Interviewer: The target is a glyoxalase-like domain protein from Actinomycetes, possibly just one domain of it. The site combines exposed strand backbone, hydrophobic side chains and a highly charged loop. How does a minibinder satisfy all three?

The target sequence: MSNSNSARVTLLVLYTPQLDECRRFYENLGLRFTPERHGQGPDHYAAVLDDGTVFELYPARPDRRTDDLRLGLAIDGTTAVPPLAQGRHLLTDPDGRTVEVHAS

The starting binder: QKLLFNVKVDMYEAAGRPQIDVTMFDPDDPDRSQTVTARYIERFSDNVFEVELRFKSPDTGKTNYITMRLELQ

Here is the predicted structure of the unmutated complex.
């Protein structure tokens, strides 16, 4: 396996028509969102993960919407709402995206 | 918490223009991947930059739009 051009994703922005619903879904998995606004841009939410990666939820526009995307999250299952047993779980977020959760 | 979303970045020139391809891997199947030519938004250093991806979702055929910041390893 080649390690050249491997990259870390240090920011991921999802554009959702269901901003508050998605915020609650990911908060139930343990993310802690802060409401933010940059200049004259739209209100959005940002969560800083344990490794410093920033995960943001922005309101969608008709020409700027995140569709299906397989996301993985490693979380502490004992703090999820409802709690998740140790192991792999396939969840669906409010926009219909499959979220692969590795609970420990 | 930690995001499990692994990518590979290929940077090259085509016809005298810089190109950035981002390959996204399925978390549970490393043989499943999708490569998208990204649009460069901002470069912070030789190894850190922000891109947008606009592509067709393979399962739905709908236009998909995401933004990410990438740090080359």
């Amino acid at each position: 396996m080649s390690n050249s051009n491997s990259a870390r994703v240090t920011l991921l922005v999802l554009y959702t028509p269901q901003l508050d619903e998605c915020r609650r879904f990911y908060e139930n998995l343990g993310l802690r969102f802060t409401p933010e606004r940059h200049g004259q841009g739209p209100d959005h939410y940002a969560a800083v993960l344990d490794d410093g990666t920033v995960f943001e939820l922005y309101p969608a526009r008709p020409d700027r919407r995140t569709d299906d995307l397989r996301l993985g999250l490693a979380i502490d299952g004992t703090t999820a709402v409802p709690p998740l047993a140790q192991g792999r779980h396939l969840l669906t977020d409010p926009d219909g995206r499959t979220v692969e959760v590795h609970a420990s | 918490q930690k995001l499990l979303f692994n990518v590979k970045v290929d940077m090259y020139e085509a016809a005298g223009r810089p190109q950035i391809d981002v390959t996204m891997f399925d978390p549970d199947d490393p043989d499943r991947s999708q490569t998208v030519t990204a649009r460069y938004i901002e470069r912070f250093s030789d190894n850190v930059f922000e891109v947008e991806l606009r592509f067709k979702s393979p399962d739905t055929g709908k236009t998909n739009y995401i933004t990410m910041r990438l740090e080359l390893q």

Designer: Mainly through its first and sixth strands, which hydrogen-bond to the target's backbone and lay side chains against target residues such as Val9 and Leu12. Every structure and binding outcome here is computed, not measured.

Interviewer: The binder's Lys2 pairs its backbone with target Ala74, and Thr60 hydrogen-bonds to target Asp67. Might the Lys2Glu + Thr60Ser variant be expected to bind more poorly?

Designer: No; binding should be similar. Both bonds survive, since the first needs only backbone and serine retains a hydroxyl. Glu2 sits near the like-charged target Asp51, apparently at little cost.

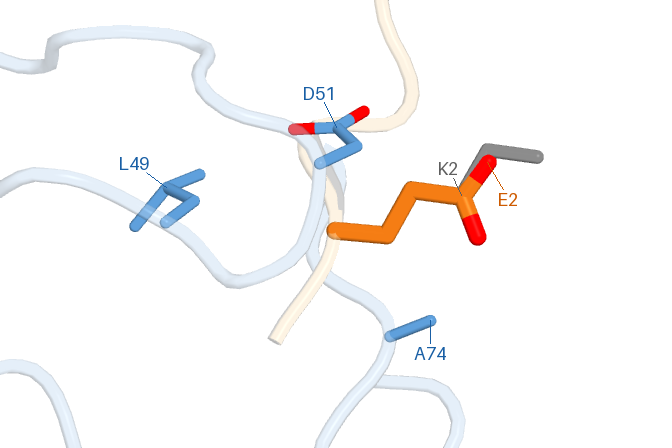
Lys2Glu near target Leu49, Asp51 and Ala74, with the old side chain gray, the new one orange and target residues blue. Throughout, dashed lines are the polar contacts of just the one model drawn; the text follows the consensus of the predictions, so the two can differ.

Interviewer: Lys2Arg + Met24Phe changes that lysine and a methionine grazing target Leu69. How is predicted binding affected?

Designer: It isn't, really. Arg2 keeps the backbone bond and rests against target Ala74, while Phe24 finds no lasting contact. The starting design stays.

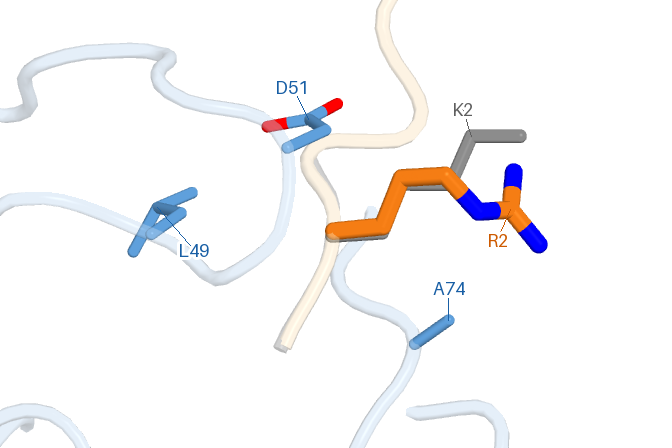
Lys2Arg beside target Leu49, Asp51 and Ala74.

Interviewer: The binder's Phe5 lies against target Val9, Leu69 and Leu71. Its Val7 touches target Ala7 and Val9, pairing backbones with the former. Is Phe5Val + Val7Tyr harmful or helpful?

Designer: Harmful, by prediction. Val5 loses steady contact, and Tyr7 merely brushes target Leu69, Arg70 and Leu71. Lost hydrophobic packing and backbone pairing probably explain it, though either swap could be responsible.

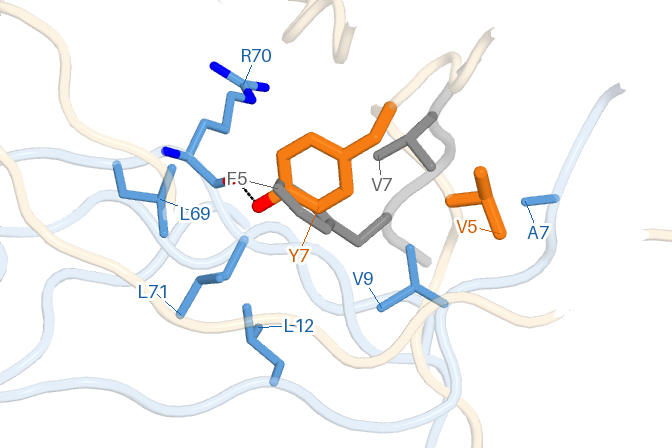
Phe5Val + Val7Tyr among target Ala7, Val9, Leu12, Leu69, Arg70 and Leu71.

Interviewer: The binder's Thr63 skims the charged loop, and Asn64 hydrogen-bonds to the backbone of target Asp67 and Asp68. Would you expect Thr63Ser + Asn64Met to help engagement?

Designer: No, predicted engagement seems unaffected. Ser63 remains peripheral. Met64 gives up those bonds but settles against target Leu69, perhaps an even trade of polar for hydrophobic contact.

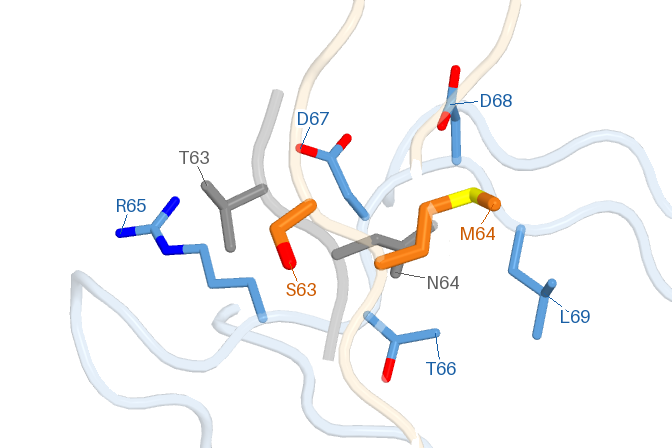
Thr63Ser + Asn64Met along target Arg65 through Leu69.

Interviewer: The binder's Leu4 pairs with target Gly72 and also touches Leu73, Ala74 and His102 there; Glu50 grazes target Leu11. What is the predicted binding consequence of Leu4Lys + Glu50Lys?

Designer: None. Lys4 keeps everything except target Leu73, its hydrocarbon stem presumably standing in for leucine. Lys50 stays marginal.

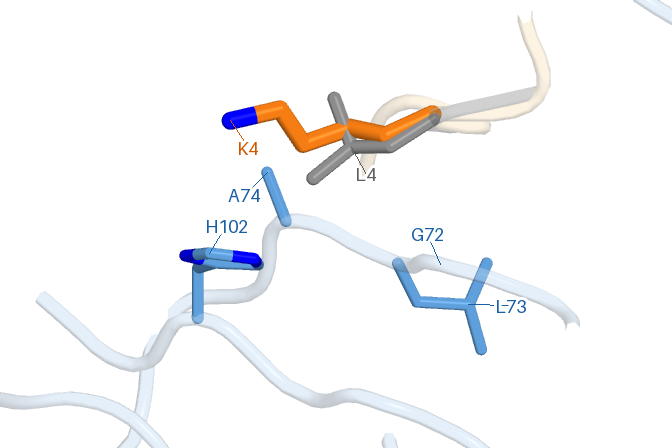
Leu4Lys against target Gly72, Leu73, Ala74 and His102.

Interviewer: Lys2Pro alters the residue paired with target Ala74. Might this variant be expected to bind more poorly?

Designer: Yes, poorer binding is expected. Pro2 still bonds to Ala74, but the binder's Gln1 loses its backbone pairing with target Asp50 and its contact with target Gly30. Variants with glutamate or arginine here hold up, so proline's rigid ring and missing amide hydrogen are the likely trouble.

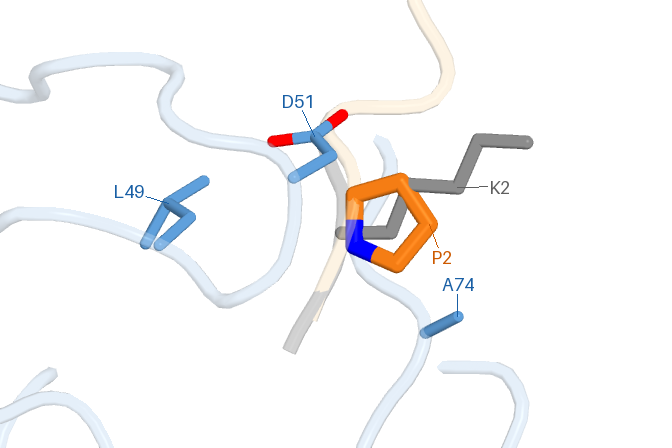
Lys2Pro near target Leu49, Asp51 and Ala74.

Interviewer: Lys2Arg + Gln73Asp also changes the binder's terminal residue, which pairs with target Ser6 and touches target Ala7. How is predicted binding affected?

Designer: Hardly at all. Arg2 again holds target Ala74, while Asp73 only brushes target Asn5 and Ser6. That terminal pairing looks dispensable.

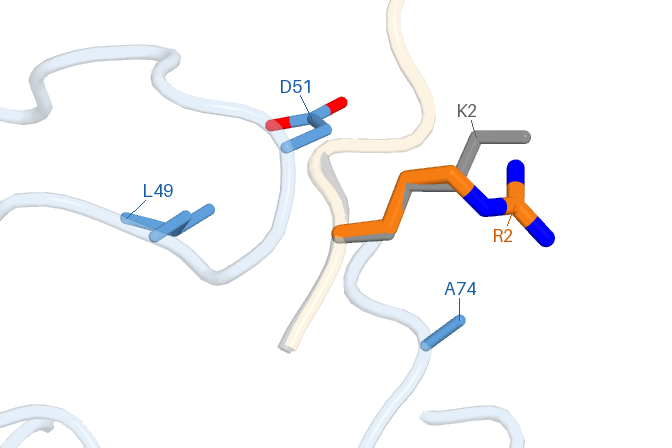
Lys2Arg with target Leu49, Asp51 and Ala74.

Interviewer: Asp10, in the binder's first strand, has no lasting target contact. Is Asp10Lys harmful or helpful?

Designer: Helpful, the prediction says, and this becomes the best design so far. Lys10 only grazes target Asn3, so contacts don't explain the gain. Lysine may suit a strand better than aspartate, or improve the overall charge balance.

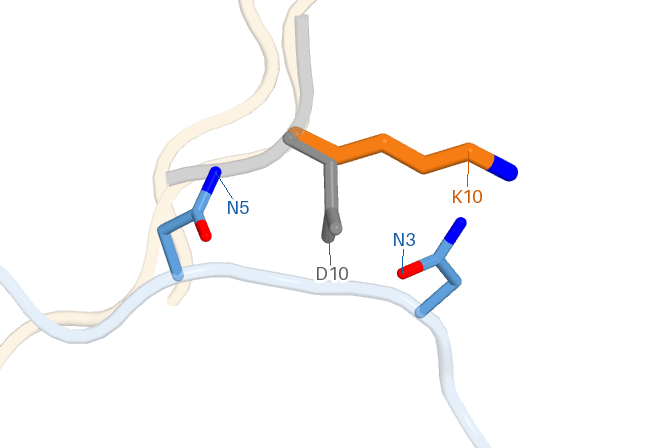
Asp10Lys near target Asn3 and Asn5.

Interviewer: With Lys10 carried forward, take the binder's Arg54, which hydrogen-bonds to the backbone of target Asp63. Would you expect Arg54Trp to help engagement?

Designer: No, it should be about the same. Trp54 leans on target Asp63 and Arg64 instead. That hydrogen bond also vanishes in several neutral variants, suggesting it contributes little.

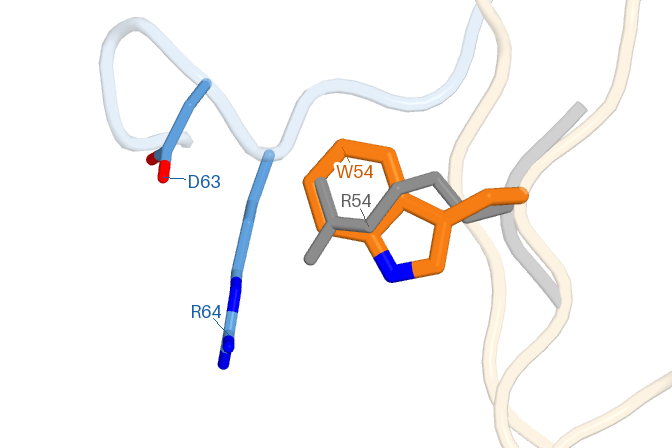
Arg54Trp beside target Asp63 and Arg64.

Interviewer: The binder's Val7 touches target Ala7 and Val9. Its Arg69 pairs with target Thr10 and Leu11 and adds side-chain hydrogen bonds to that threonine. What is predicted for Val7Ile + Arg69Ile?

Designer: Decline, and a large one. Ile7 keeps valine's contacts. Ile69 keeps the backbone pairing but cannot make side-chain hydrogen bonds, and the binder's Asp26 loses its salt bridge to target Arg70. Those losses may contribute, but neither swap is isolated.

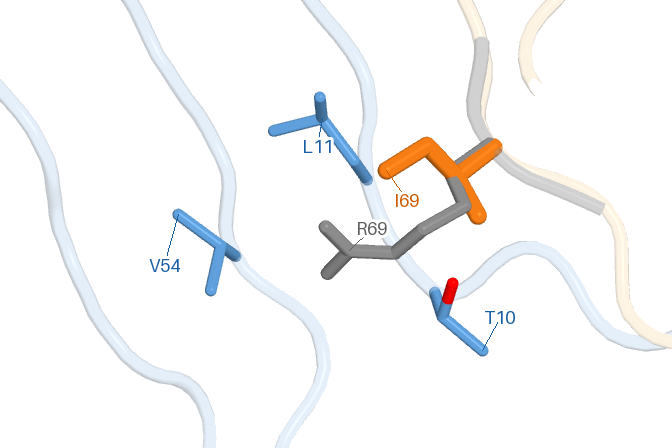
Arg69Ile near target Thr10, Leu11 and Val54.

Interviewer: Pro27, in a binder loop, rests on target Arg70. Might Pro27Ala be expected to bind more poorly?

Designer: No; binding should be similar. The smaller Ala27 just skims target Gly72 and Glu100. The Asp26 salt bridge goes here too, so its loss alone probably doesn't explain the previous decline.

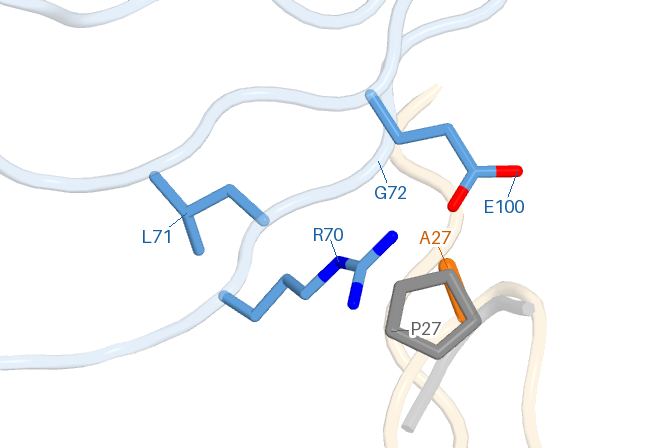
Pro27Ala near target Arg70, Leu71, Gly72 and Glu100.

Interviewer: Asp21, in the binder's second strand, makes no steady contact with the target. How does Asp21Thr affect predicted binding?

Designer: Negatively. Thr21 makes none either, and a salt bridge even appears between binder Glu71 and target Arg8. The contacts offer no explanation; an effect on the binder's own fold is possible.

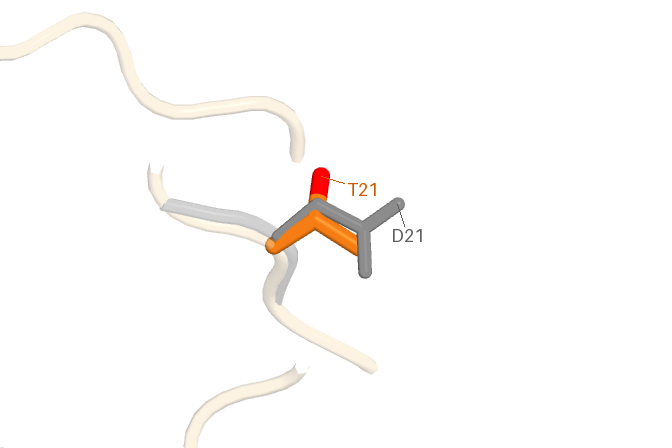
Asp21Thr, with no target residue close enough to draw.

Interviewer: The binder's Lys8 lies against target Asn5. Is Lys8His harmful or helpful?

Designer: Neither; it is predicted to be roughly neutral. His8 touches target Asn5 and Ser6, and binder Met11 gains backbone pairing with target Asn3. Extra contact with this probably flexible tail seems worth little.

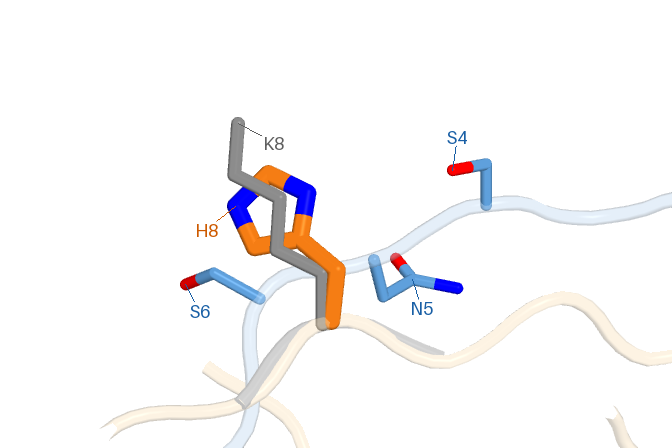
Lys8His beside target Ser4, Asn5 and Ser6.

Interviewer: The binder's Ser57 hydrogen-bonds to target Asp67, and Asn64 to the backbone of target Asp67 and Asp68. Would you expect Ser57Arg + Asn64Gln to help engagement?

Designer: No, it should hinder engagement. Yet Arg57 forms salt bridges with both aspartates, and Gln64 keeps the backbone bonds and adds one to Asp68. Binder Thr60 does lose its bond to target Asp67. Perhaps the longer side chains crowd the loop, and exposed salt bridges repay little.

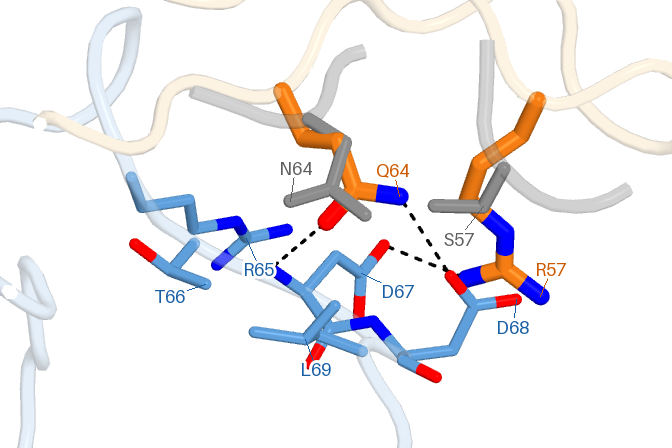
Ser57Arg + Asn64Gln along target Arg65 through Leu69.

Interviewer: The binder's Tyr65 rests on target Tyr15 and Arg64, with backbone bonds to target Arg65 and Thr66. A verdict on the predicted consequence of Tyr65Trp?

Designer: None. Trp65 reproduces all those contacts, so either aromatic ring seems to serve.

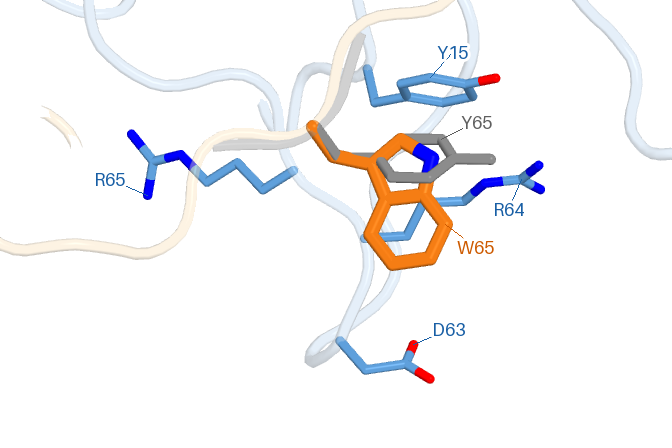
Tyr65Trp near target Tyr15, Asp63, Arg64 and Arg65.

Interviewer: The binder's Glu71 pairs with target Arg8, and Leu72 brushes target Asn5, Ser6 and Ala7. Might Glu71Gly + Leu72Tyr be expected to bind more poorly?

Designer: Yes, weaker binding is expected. Gly71 keeps the pairing and Tyr72 settles on target Asn5 and Ala7, but binder Arg69 loses some bonds to target Thr10. Glycine's flexibility may loosen the strand, though tyrosine could also be responsible.

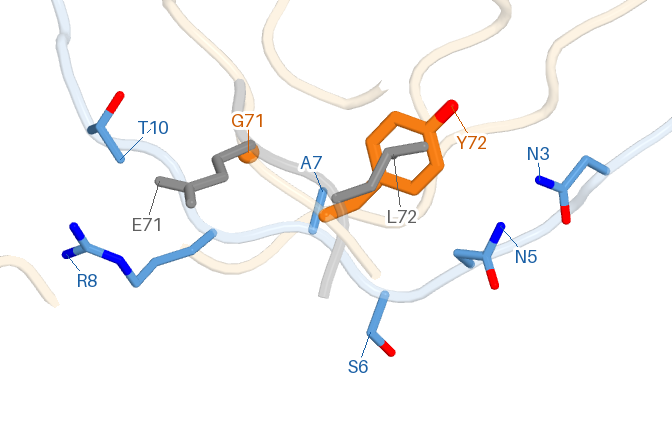
Glu71Gly + Leu72Tyr near target Asn3, Asn5, Ser6, Ala7, Arg8 and Thr10.

Interviewer: The binder's Leu70 sits against target Val9. How does Leu70Met affect predicted binding?

Designer: It doesn't, really. Met70, also hydrophobic, covers target Val9 and Ala7. Binder Arg69 loses its side-chain bonds to target Thr10 without evident penalty, so those alone probably don't explain the large decline with Val7Ile + Arg69Ile.

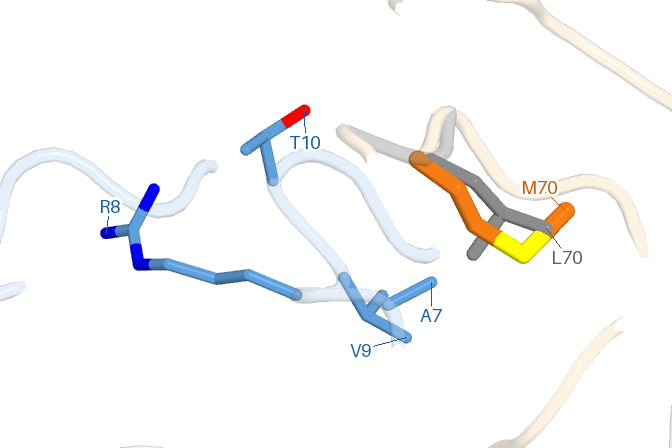
Leu70Met beside target Ala7, Arg8, Val9 and Thr10.

Interviewer: The binder's Asp28 forms a salt bridge with target Arg88 but sits near the like-charged target Glu100. Its Arg32 is similarly close to target Arg70. Is Asp28Ile + Arg32Gln harmful or helpful?

Designer: Helpful, by prediction, making this the best design so far. Ile28 nestles against target Arg70, Leu90, Thr98 and Glu100, while Gln32 has no lasting contact. Removing both repulsions and covering nonpolar surface plausibly outweighs the lost salt bridge, though the swaps' shares are unknown.

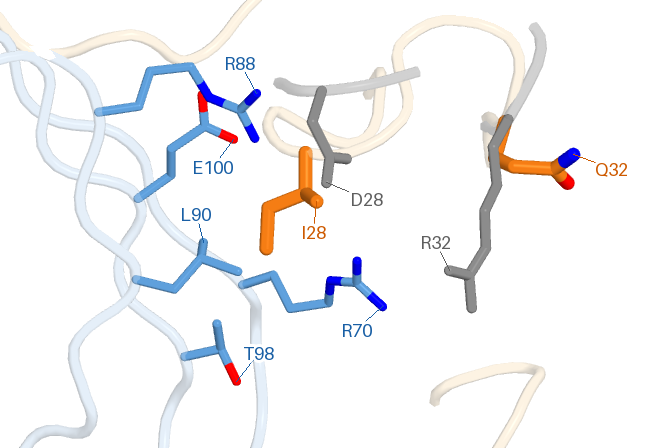
Asp28Ile + Arg32Gln near target Arg70, Arg88, Leu90, Thr98 and Glu100.

Interviewer: In that design, Glu50 still grazes target Leu11. Would you expect Glu50Ile to help engagement?

Designer: No, predicted engagement seems unaffected. Ile50 makes no steady contact, so its hydrophobic surface apparently goes unused. The swap isn't kept.

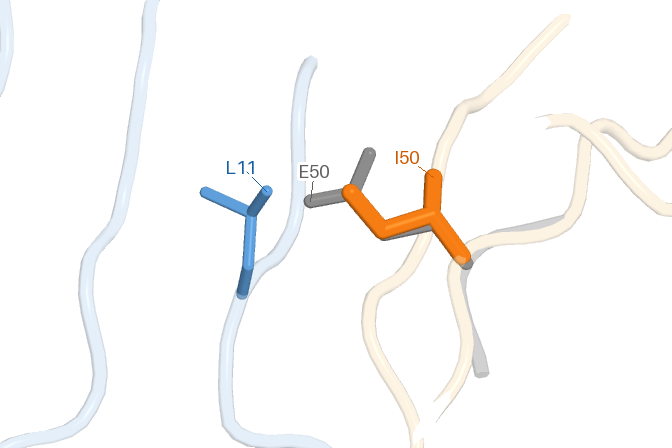
Glu50Ile near target Leu11.

Interviewer: Which design comes out best overall?

Designer: The one carrying Asp10Lys + Asp28Ile + Arg32Gln. It is predicted to bind far better than the start, with a confidently modelled interface.

Its sequence: QKLLFNVKVKMYEAAGRPQIDVTMFDPIDPDQSQTVTARYIERFSDNVFEVELRFKSPDTGKTNYITMRLELQ

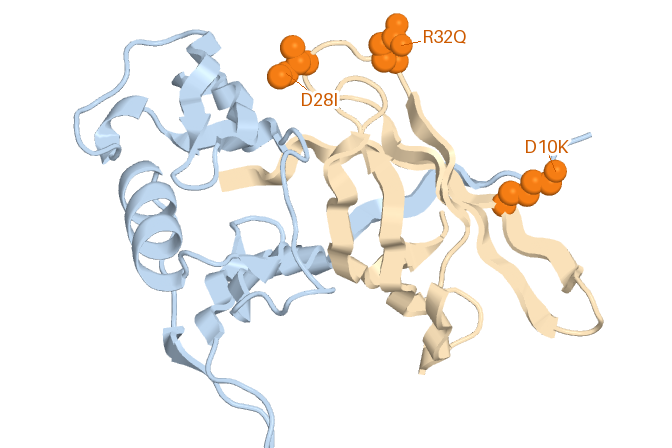
The final complex, with the target pale blue, the binder pale orange and side chains that differ from the start as orange spheres.

Interviewer: So what does this target want from a binder?

Designer: The predictions favor backbone pairing along two binder strands: residues 1, 2, 4 and 9 in the first, and 65, 67, 69 and 71 in the sixth. Hydrophobic side chains at binder positions 3, 5, 7, 66, 68 and 70 cover target Val9, Leu12, Leu69 and Leu71, and an aromatic at 65 meets target Tyr15. The models also favor lysine over aspartate at 10, and isoleucine at 28, against target Leu90, together with an uncharged residue at 32. Binder positions 4, 8, 27, 50 and 54 tolerate the substitutions tried.

They disfavor proline at 2, threonine at 21, and the paired swaps at 5 and 7, 7 and 69, 57 and 64, and 71 and 72. The cautious reading is to keep Phe5, Val7 and Arg69, keep proline and glycine out of the pairing strands, and keep compact polar side chains beside target Asp67 and Asp68, where added salt bridges bring no predicted gain.